# Editing a nanobody against an actinomycete RidA family protein

The starting design was a nanobody (VHH) modelled against a RidA family protein from Actinomycetes, lying across a helix and a neighbouring strand. Nothing here was measured: structures and outcomes are all predictions.

Target sequence: MIQSISGQTAMSKEGKHEHNGDVAAQLALSIDNIEAVLAEAGMSLSNLVRLNVYTTDVDLLFQHHGVLAGRLGAAGVSPTTTMLGVMRLAIPGQMVELEGTAVA

Starting nanobody: QVQLVESGGGLVQAGASLRLSCAASGSLSTVRIIIEGWYRQAPGKQRELVAAINNLGDTLNYADSVKGRFTISRDRAKNMVYLQMNSLKPEDTAVYYCNFLYQRGREFRYSWGQGTQVTVSS

Co-folded model of the target and the binder:
Amino acid sequence: MIQSISGQTAMSKEGKHEHNGDVAAQLALSIDNIEAVLAEAGMSLSNLVRLNVYTTDVDLLFQHHGVLAGRLGAAGVSPTTTMLGVMRLAIPGQMVELEGTAVA
Amino acid sequence: QVQLVESGGGLVQAGASLRLSCAASGSLSTVRIIIEGWYRQAPGKQRELVAAINNLGDTLNYADSVKGRFTISRDRAKNMVYLQMNSLKPEDTAVYYCNFLYQRGREFRYSWGQGTQVTVSS
Repeated sequence: MIQSISGQTAMSKEGKHEHNGDVAAQLALSIDNIEAVLAEAGMSLSNLVRLNVYTTDVDLLFQHHGVLAGRLGAAGVSPTTTMLGVMRLAIPGQMVELEGTAVA
Repeated sequence: QVQLVESGGGLVQAGASLRLSCAASGSLSTVRIIIEGWYRQAPGKQRELVAAINNLGDTLNYADSVKGRFTISRDRAKNMVYLQMNSLKPEDTAVYYCNFLYQRGREFRYSWGQGTQVTVSS
């Protein structure tokens, strides 16, 4: 089973973007939202095989990359990963977006 | 690929020091190392970043709980990364993992060691 994961960002269940100005908190919530999408398909982070990381500030993301690395490490997974700096993301205040692919 | 092996863990008393080492090996000439770091995971907790250093040698950050007590360093010639841990406390008890973020071509990869146990008794 292959699950495509559309771009996830720091969106609350109520549809509000959270943690403006805080890339670490946005990254953490974005990972939580990936986890929620995977759970709907009966999967977990351990099923990730591919991850794309988009950010408006690569240097700041790298200062806080441990948020992502820690979650992937605890899940025992090492997906192939692309990390890109972009000029803007679609939601005002958004600093990070994650998309990916999982396989079970 | 890049392989990592941690060493230097053990059981020590509160207030003691330990030095962890991470030896990197494998296809190091074909990759560009971006970030080197130490992480730890206590039972029932998420894995957390302890310290990281970038490809320019700048220390990126330390966890607040270890600032002033722990120092990350590296030796590029020997492909080693170190964590000097001073004034150890029981709350530092965890499995410590070495992690590299590296680039091979256009692909970014994480590599983890198997971990080394640090236990600090009061």

Numbering is sequential along each chain, not Kabat or IMGT. The target's helix offered F62, Q63, H65, G66, A69, L72 and G73, its strand ran from T80 to M83, and S78 sat in the loop between them. The nanobody met the helix with CDR1 (I34, I35), CDR2 (N61) and framework residues Y39, R47 and W112. CDR3 reached both helix and strand through L101, E107, F108 and Y110.

## Design 1: R109G

R109 in CDR3 only grazed the target's S78 and T80. With glycine there, the design ranked lower than the start and could not be placed reliably on the target. Such faint contacts hardly explain that; glycine may have made the loop too flexible.

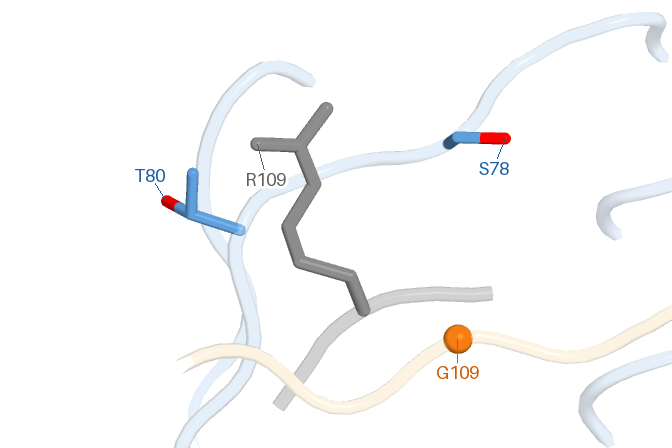
R109G near the target's S78 and T80, with the old side chain in gray, the new one in orange and target residues in blue. Only one of the repeated predictions is pictured each time, with dashes for its possible hydrogen bonds; the description keeps to bonds found in a majority of the models.

## Design 2: I34L

I34 in CDR1 rested against the target's F62. Leucine ranked lower, so the start remained the best design so far. No dependable binding mode emerged. The two side chains are the same size, which suggests that shape mattered.

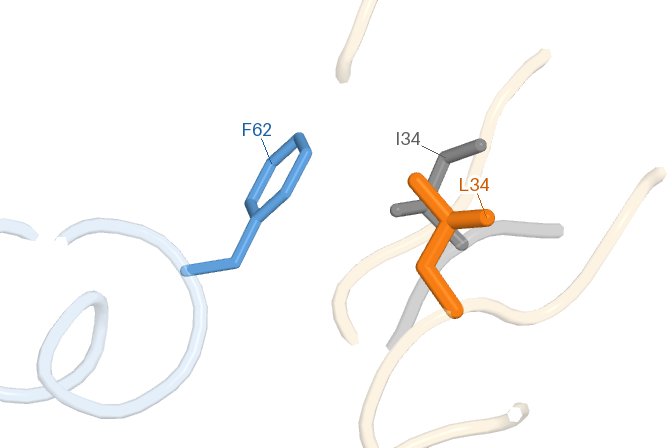
I34L beside the target's F62.

## Design 3: Y110D

Y110 in CDR3 lay against the target's H65, A69, L72 and M83, with a backbone hydrogen bond to S78. Aspartate ranked far higher, and this became the best design so far.

D110 gave up the ring's contacts, kept the S78 bond and hydrogen-bonded to the target's H65. The nanobody's R47 gained a bond to the target's G73 backbone and its F108 reached F62, while its L101 lost M83. A short carboxylate probably suited the histidine better than a bulky ring did, and may have let the neighbours settle.

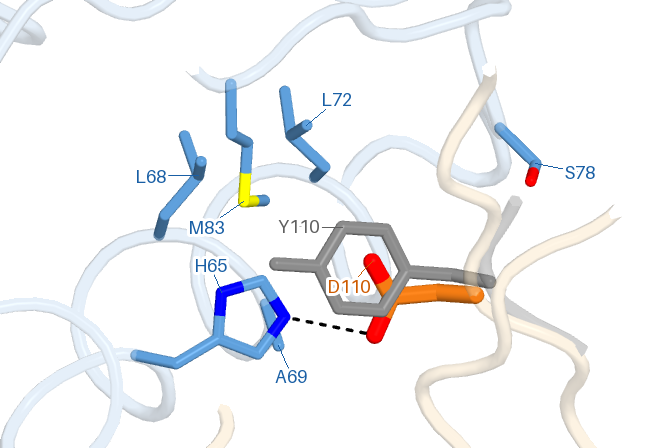
Y110D with the target's H65, L68, A69, L72, S78 and M83.

## Design 4: I35R

I35 in CDR1 touched the target's F62 and H65. Arginine ranked far lower than design 3, leaving the nanobody without a credible placement. A long, charged side chain was probably hard to accommodate against this largely nonpolar patch.

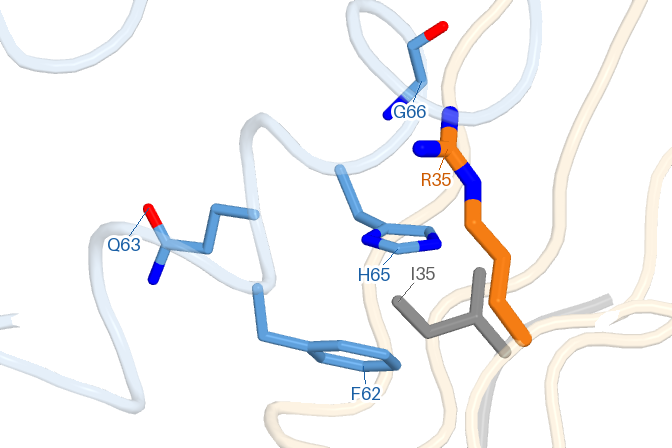
I35R with the target's F62, Q63, H65 and G66.

## Design 5: I34L

This time the isoleucine against the target's F62 was replaced in the D110 background. The design ranked lower. Leucine still touched F62, so the contacts alone don't explain the drop. Isoleucine's branch near the backbone may have fitted the ring, or supported CDR1, better.

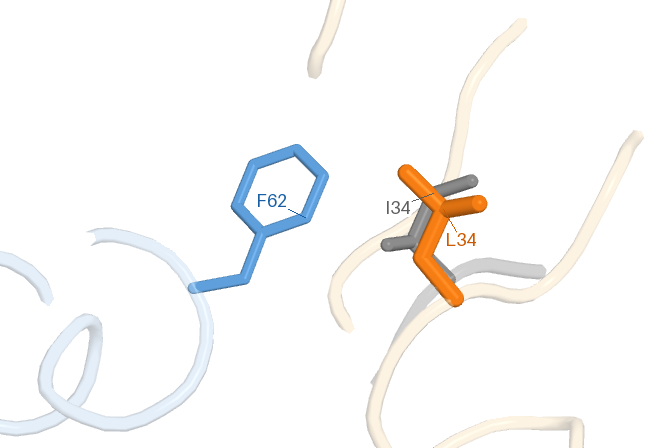
I34L and the target's F62.

## Design 6: I34A

The same isoleucine, leaning on the target's F62, was trimmed to alanine. That ranked lower than design 3. A34 made no consistent contact, and the nanobody's L101 also lost F62. Together with the leucine results, this suggests the position needed both reach and a particular shape.

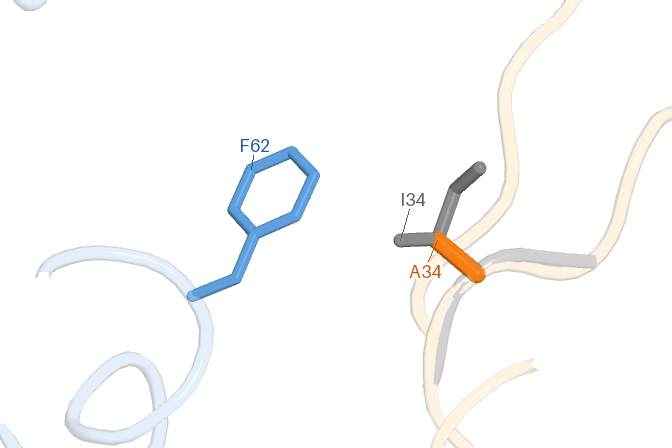
I34A next to the target's F62.

## Design 7: L101F

L101 in CDR3 contacted the target's F62 and H65. Phenylalanine ranked higher and was carried forward alongside D110.

F101 kept both contacts and added the target's M83, although the nanobody's I35 lost H65. The larger, flat ring probably filled the space between helix and strand more completely, and methionine is a good partner for aromatic rings.

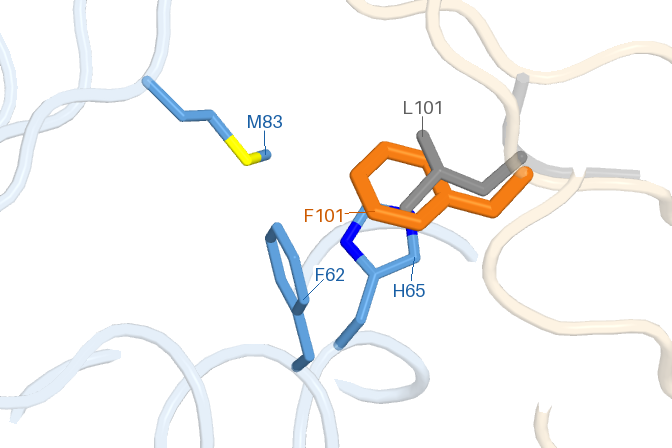
L101F among the target's F62, H65 and M83.

## Design 8: F101W

F101, spanning the target's F62, H65 and M83, was enlarged to tryptophan. The result ranked far lower than design 7, and the prediction did not settle on a convincing complex. The double ring was probably too large for the space.

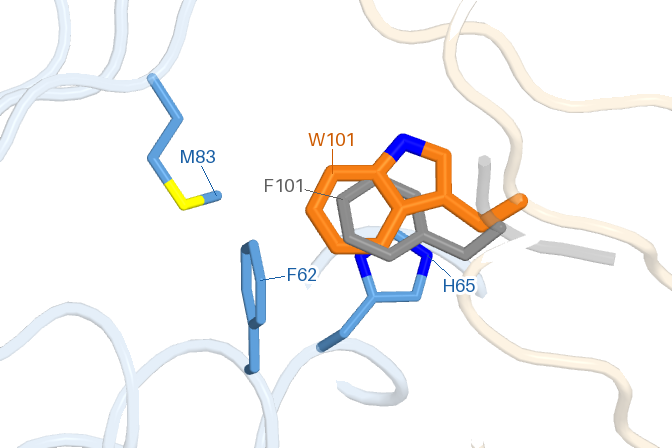
F101W with the target's F62, H65 and M83.

## Design 9: N61Y

N61 in CDR2 hydrogen-bonded to the backbone of the target's Q63. The tyrosine version ranked lower. Y61 found no lasting partner, though the nanobody's D110 gained close contact with the target's H65. Losing a well-placed amide bond with nothing to replace it was the likely cost.

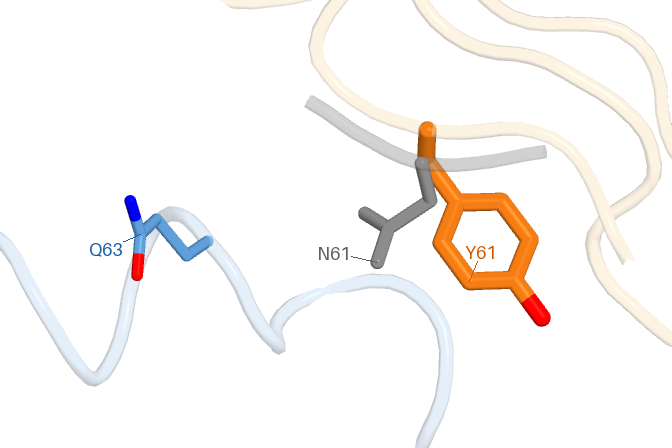
N61Y near the target's Q63.

## Design 10: R109T

R109 now just brushed the target's T80. With threonine the design ranked about level, and design 7 stayed the best design so far.

T109 lightly touched the target's S78. The nanobody's E107 gained a salt bridge to the target's R50, and its D110 nestled against H65, without net benefit. Position 109 apparently needed neither length nor positive charge.

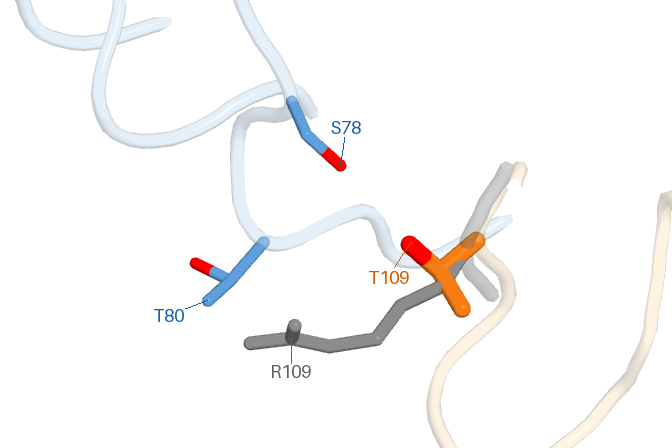
R109T near the target's S78 and T80.

## Design 11: F101N + D110N

F101 touched the target's F62, H65 and M83, while D110 hydrogen-bonded to H65 and, through backbone, to S78. The double asparagine design ranked far lower. It had no trustworthy docked position. Removing the ring or neutralising the carboxylate could each have hurt, and this design cannot separate them.

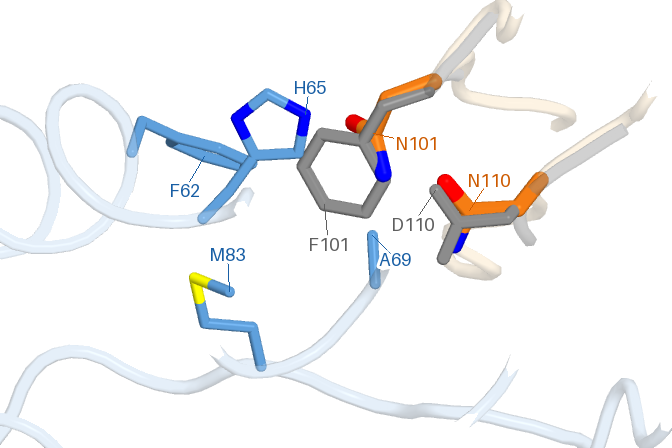
F101N + D110N with the target's F62, H65, A69 and M83.

## Design 12: E107D + R109K

In CDR3, E107 lay against the target's T80, which R109 only skimmed. The pair of edits ranked higher, giving a new best design so far.

D107 kept T80 and added a hydrogen bond to the target's T81 backbone. K109 had only a glancing contact with the target's S78, and D110 gained close contact with H65. The shorter acid may have been better placed for the strand, but neither edit was tested alone, so the credit belongs to the pair.

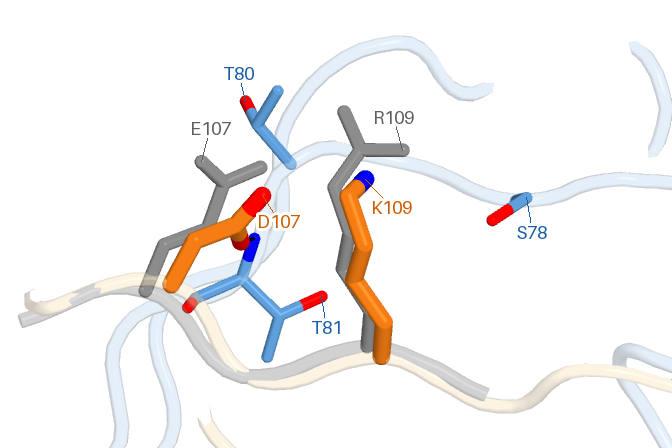
E107D + R109K with the target's S78, T80 and T81.

## Design 13: D110Y

D110, which sat against the target's H65 and hydrogen-bonded to it, was returned to tyrosine. The reversion ranked far lower than design 12. No reliable arrangement of the two proteins was found, supporting the idea that this spot suited a small acid better than a large ring.

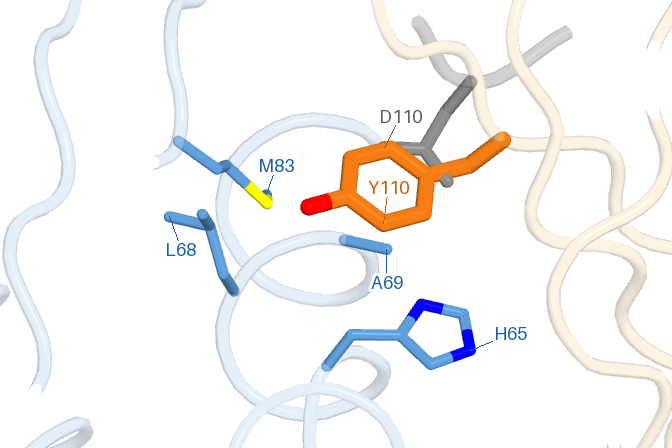
D110Y with the target's H65, L68, A69 and M83.

## Design 14: R106K + D107S

R106 in CDR3 was at the fringe of the target's T81 and T82, while D107 touched T80 and bonded to the T81 backbone. Together the edits ranked lower. K106 grazed only T81, and S107 made faint contact with T80 and T81, without the hydrogen bond. That loss is a plausible cause, though R106K may have contributed.

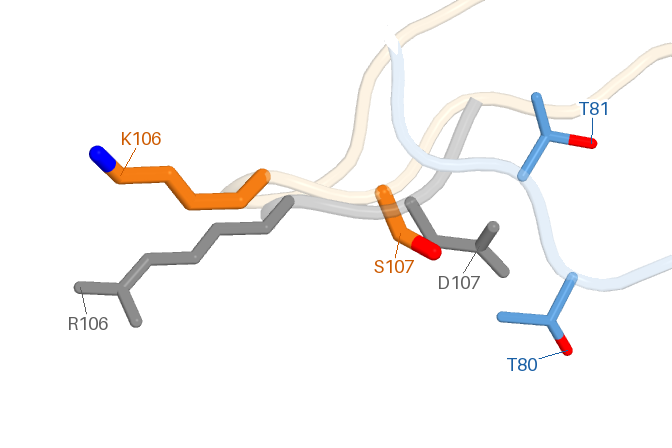
R106K + D107S beside the target's T80 and T81.

## Design 15: F101L

F101, in contact with the target's F62, H65 and M83, went back to leucine. This ranked far lower than the best design so far. L101 held F62 and H65 but not M83, and the nanobody's D110 lost its close fit against H65. Leucine seemed too small here, as tryptophan had seemed too large.

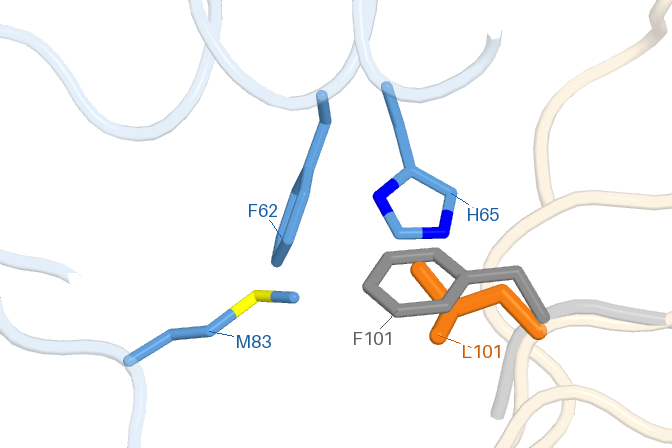
F101L with the target's F62, H65 and M83.

## Design 16: D107E + D110Y

D107 engaged the target's T80 and T81, and D110 its H65. Restoring both starting residues ranked far lower and left the complex poorly defined. D110Y alone had done much the same, so this says little about D107E.

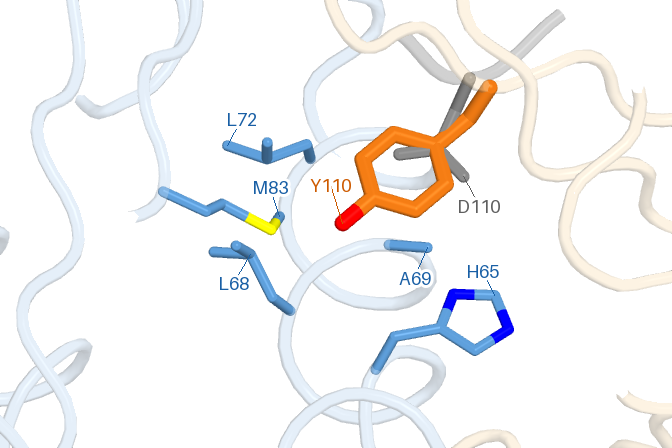
D110Y with the target's H65, L68, A69, L72 and M83.

## Design 17: F108V

F108 in CDR3 covered the target's F62, T81 and M83, and shared a backbone-to-backbone hydrogen bond with T81. Valine ranked lower.

V108 kept both T81 interactions but lost F62 and M83, and the nanobody's F101 also lost M83. D107 exchanged its earlier contacts for a salt bridge with the target's R50, a hydrogen bond to T82 and contact with T81. These polar gains apparently could not replace the ring's nonpolar cover.

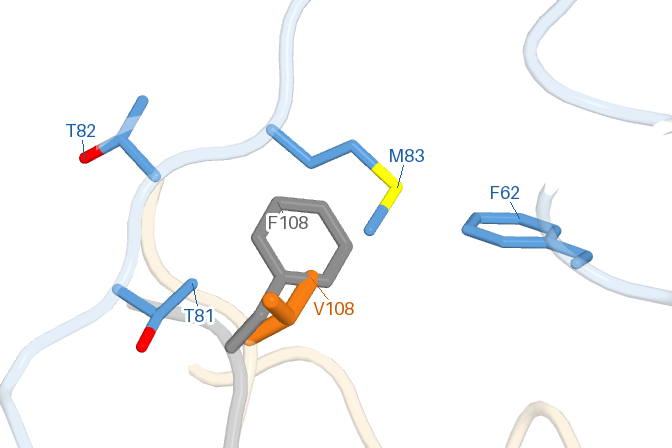
F108V with the target's F62, T81, T82 and M83.

## Design 18: F108Y

The same phenylalanine, against the target's F62, T81 and M83, became tyrosine. The ranking was essentially unchanged, and the edit was not kept. Y108 preserved all three contacts and the backbone bond, suggesting that the ring did the work and the hydroxyl was merely tolerated.

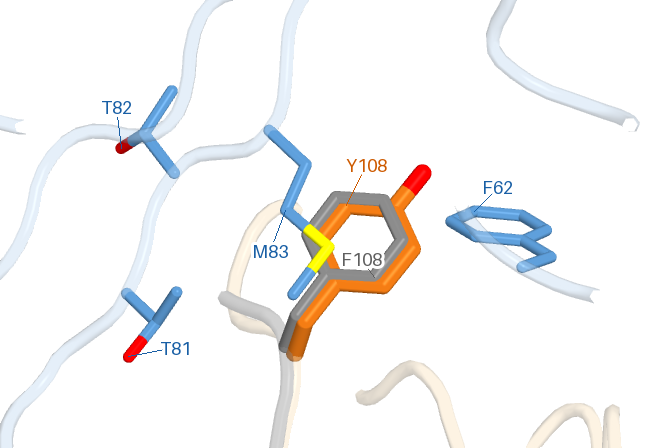
F108Y with the target's F62, T81, T82 and M83.

## The best design and what this target wants

Design 12 was the overall best, carrying L101F + E107D + R109K + Y110D. It ranked far higher than the start, although its predicted interface was only moderately confident.

Final nanobody: QVQLVESGGGLVQAGASLRLSCAASGSLSTVRIIIEGWYRQAPGKQRELVAAINNLGDTLNYADSVKGRFTISRDRAKNMVYLQMNSLKPEDTAVYYCNFFYQRGRDFKDSWGQGTQVTVSS

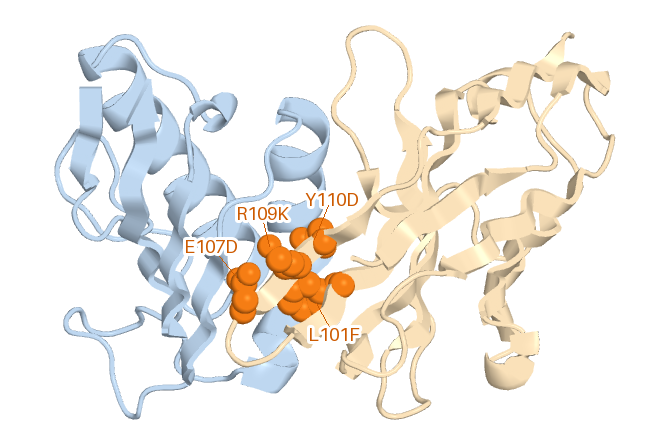
The whole final complex, with the target in pale blue, the nanobody in pale orange and side chains that differ from the start as orange spheres.

The predictions favored nonpolar cover for the target's F62 and M83: phenylalanine at nanobody position 101, phenylalanine or tyrosine at 108, and isoleucines at 34 and 35 against F62. They strongly favored aspartate over tyrosine at 110, facing the target's H65.

Along the target's strand, the preferred design paired F108's backbone with T81 and added a bond from D107, whose benefit was seen only together with K109. Framework residues Y39, R47 and W112 covered the small residues of the target's helix (G66, A69, G70, G73, A74) but were never edited.

The predictions argued against leucine or tryptophan at 101, valine at 108, glycine at 109, leucine or alanine at 34, arginine at 35 and tyrosine at 61. Side chains that matched the space and chemistry available counted for more than sheer bulk or added contacts.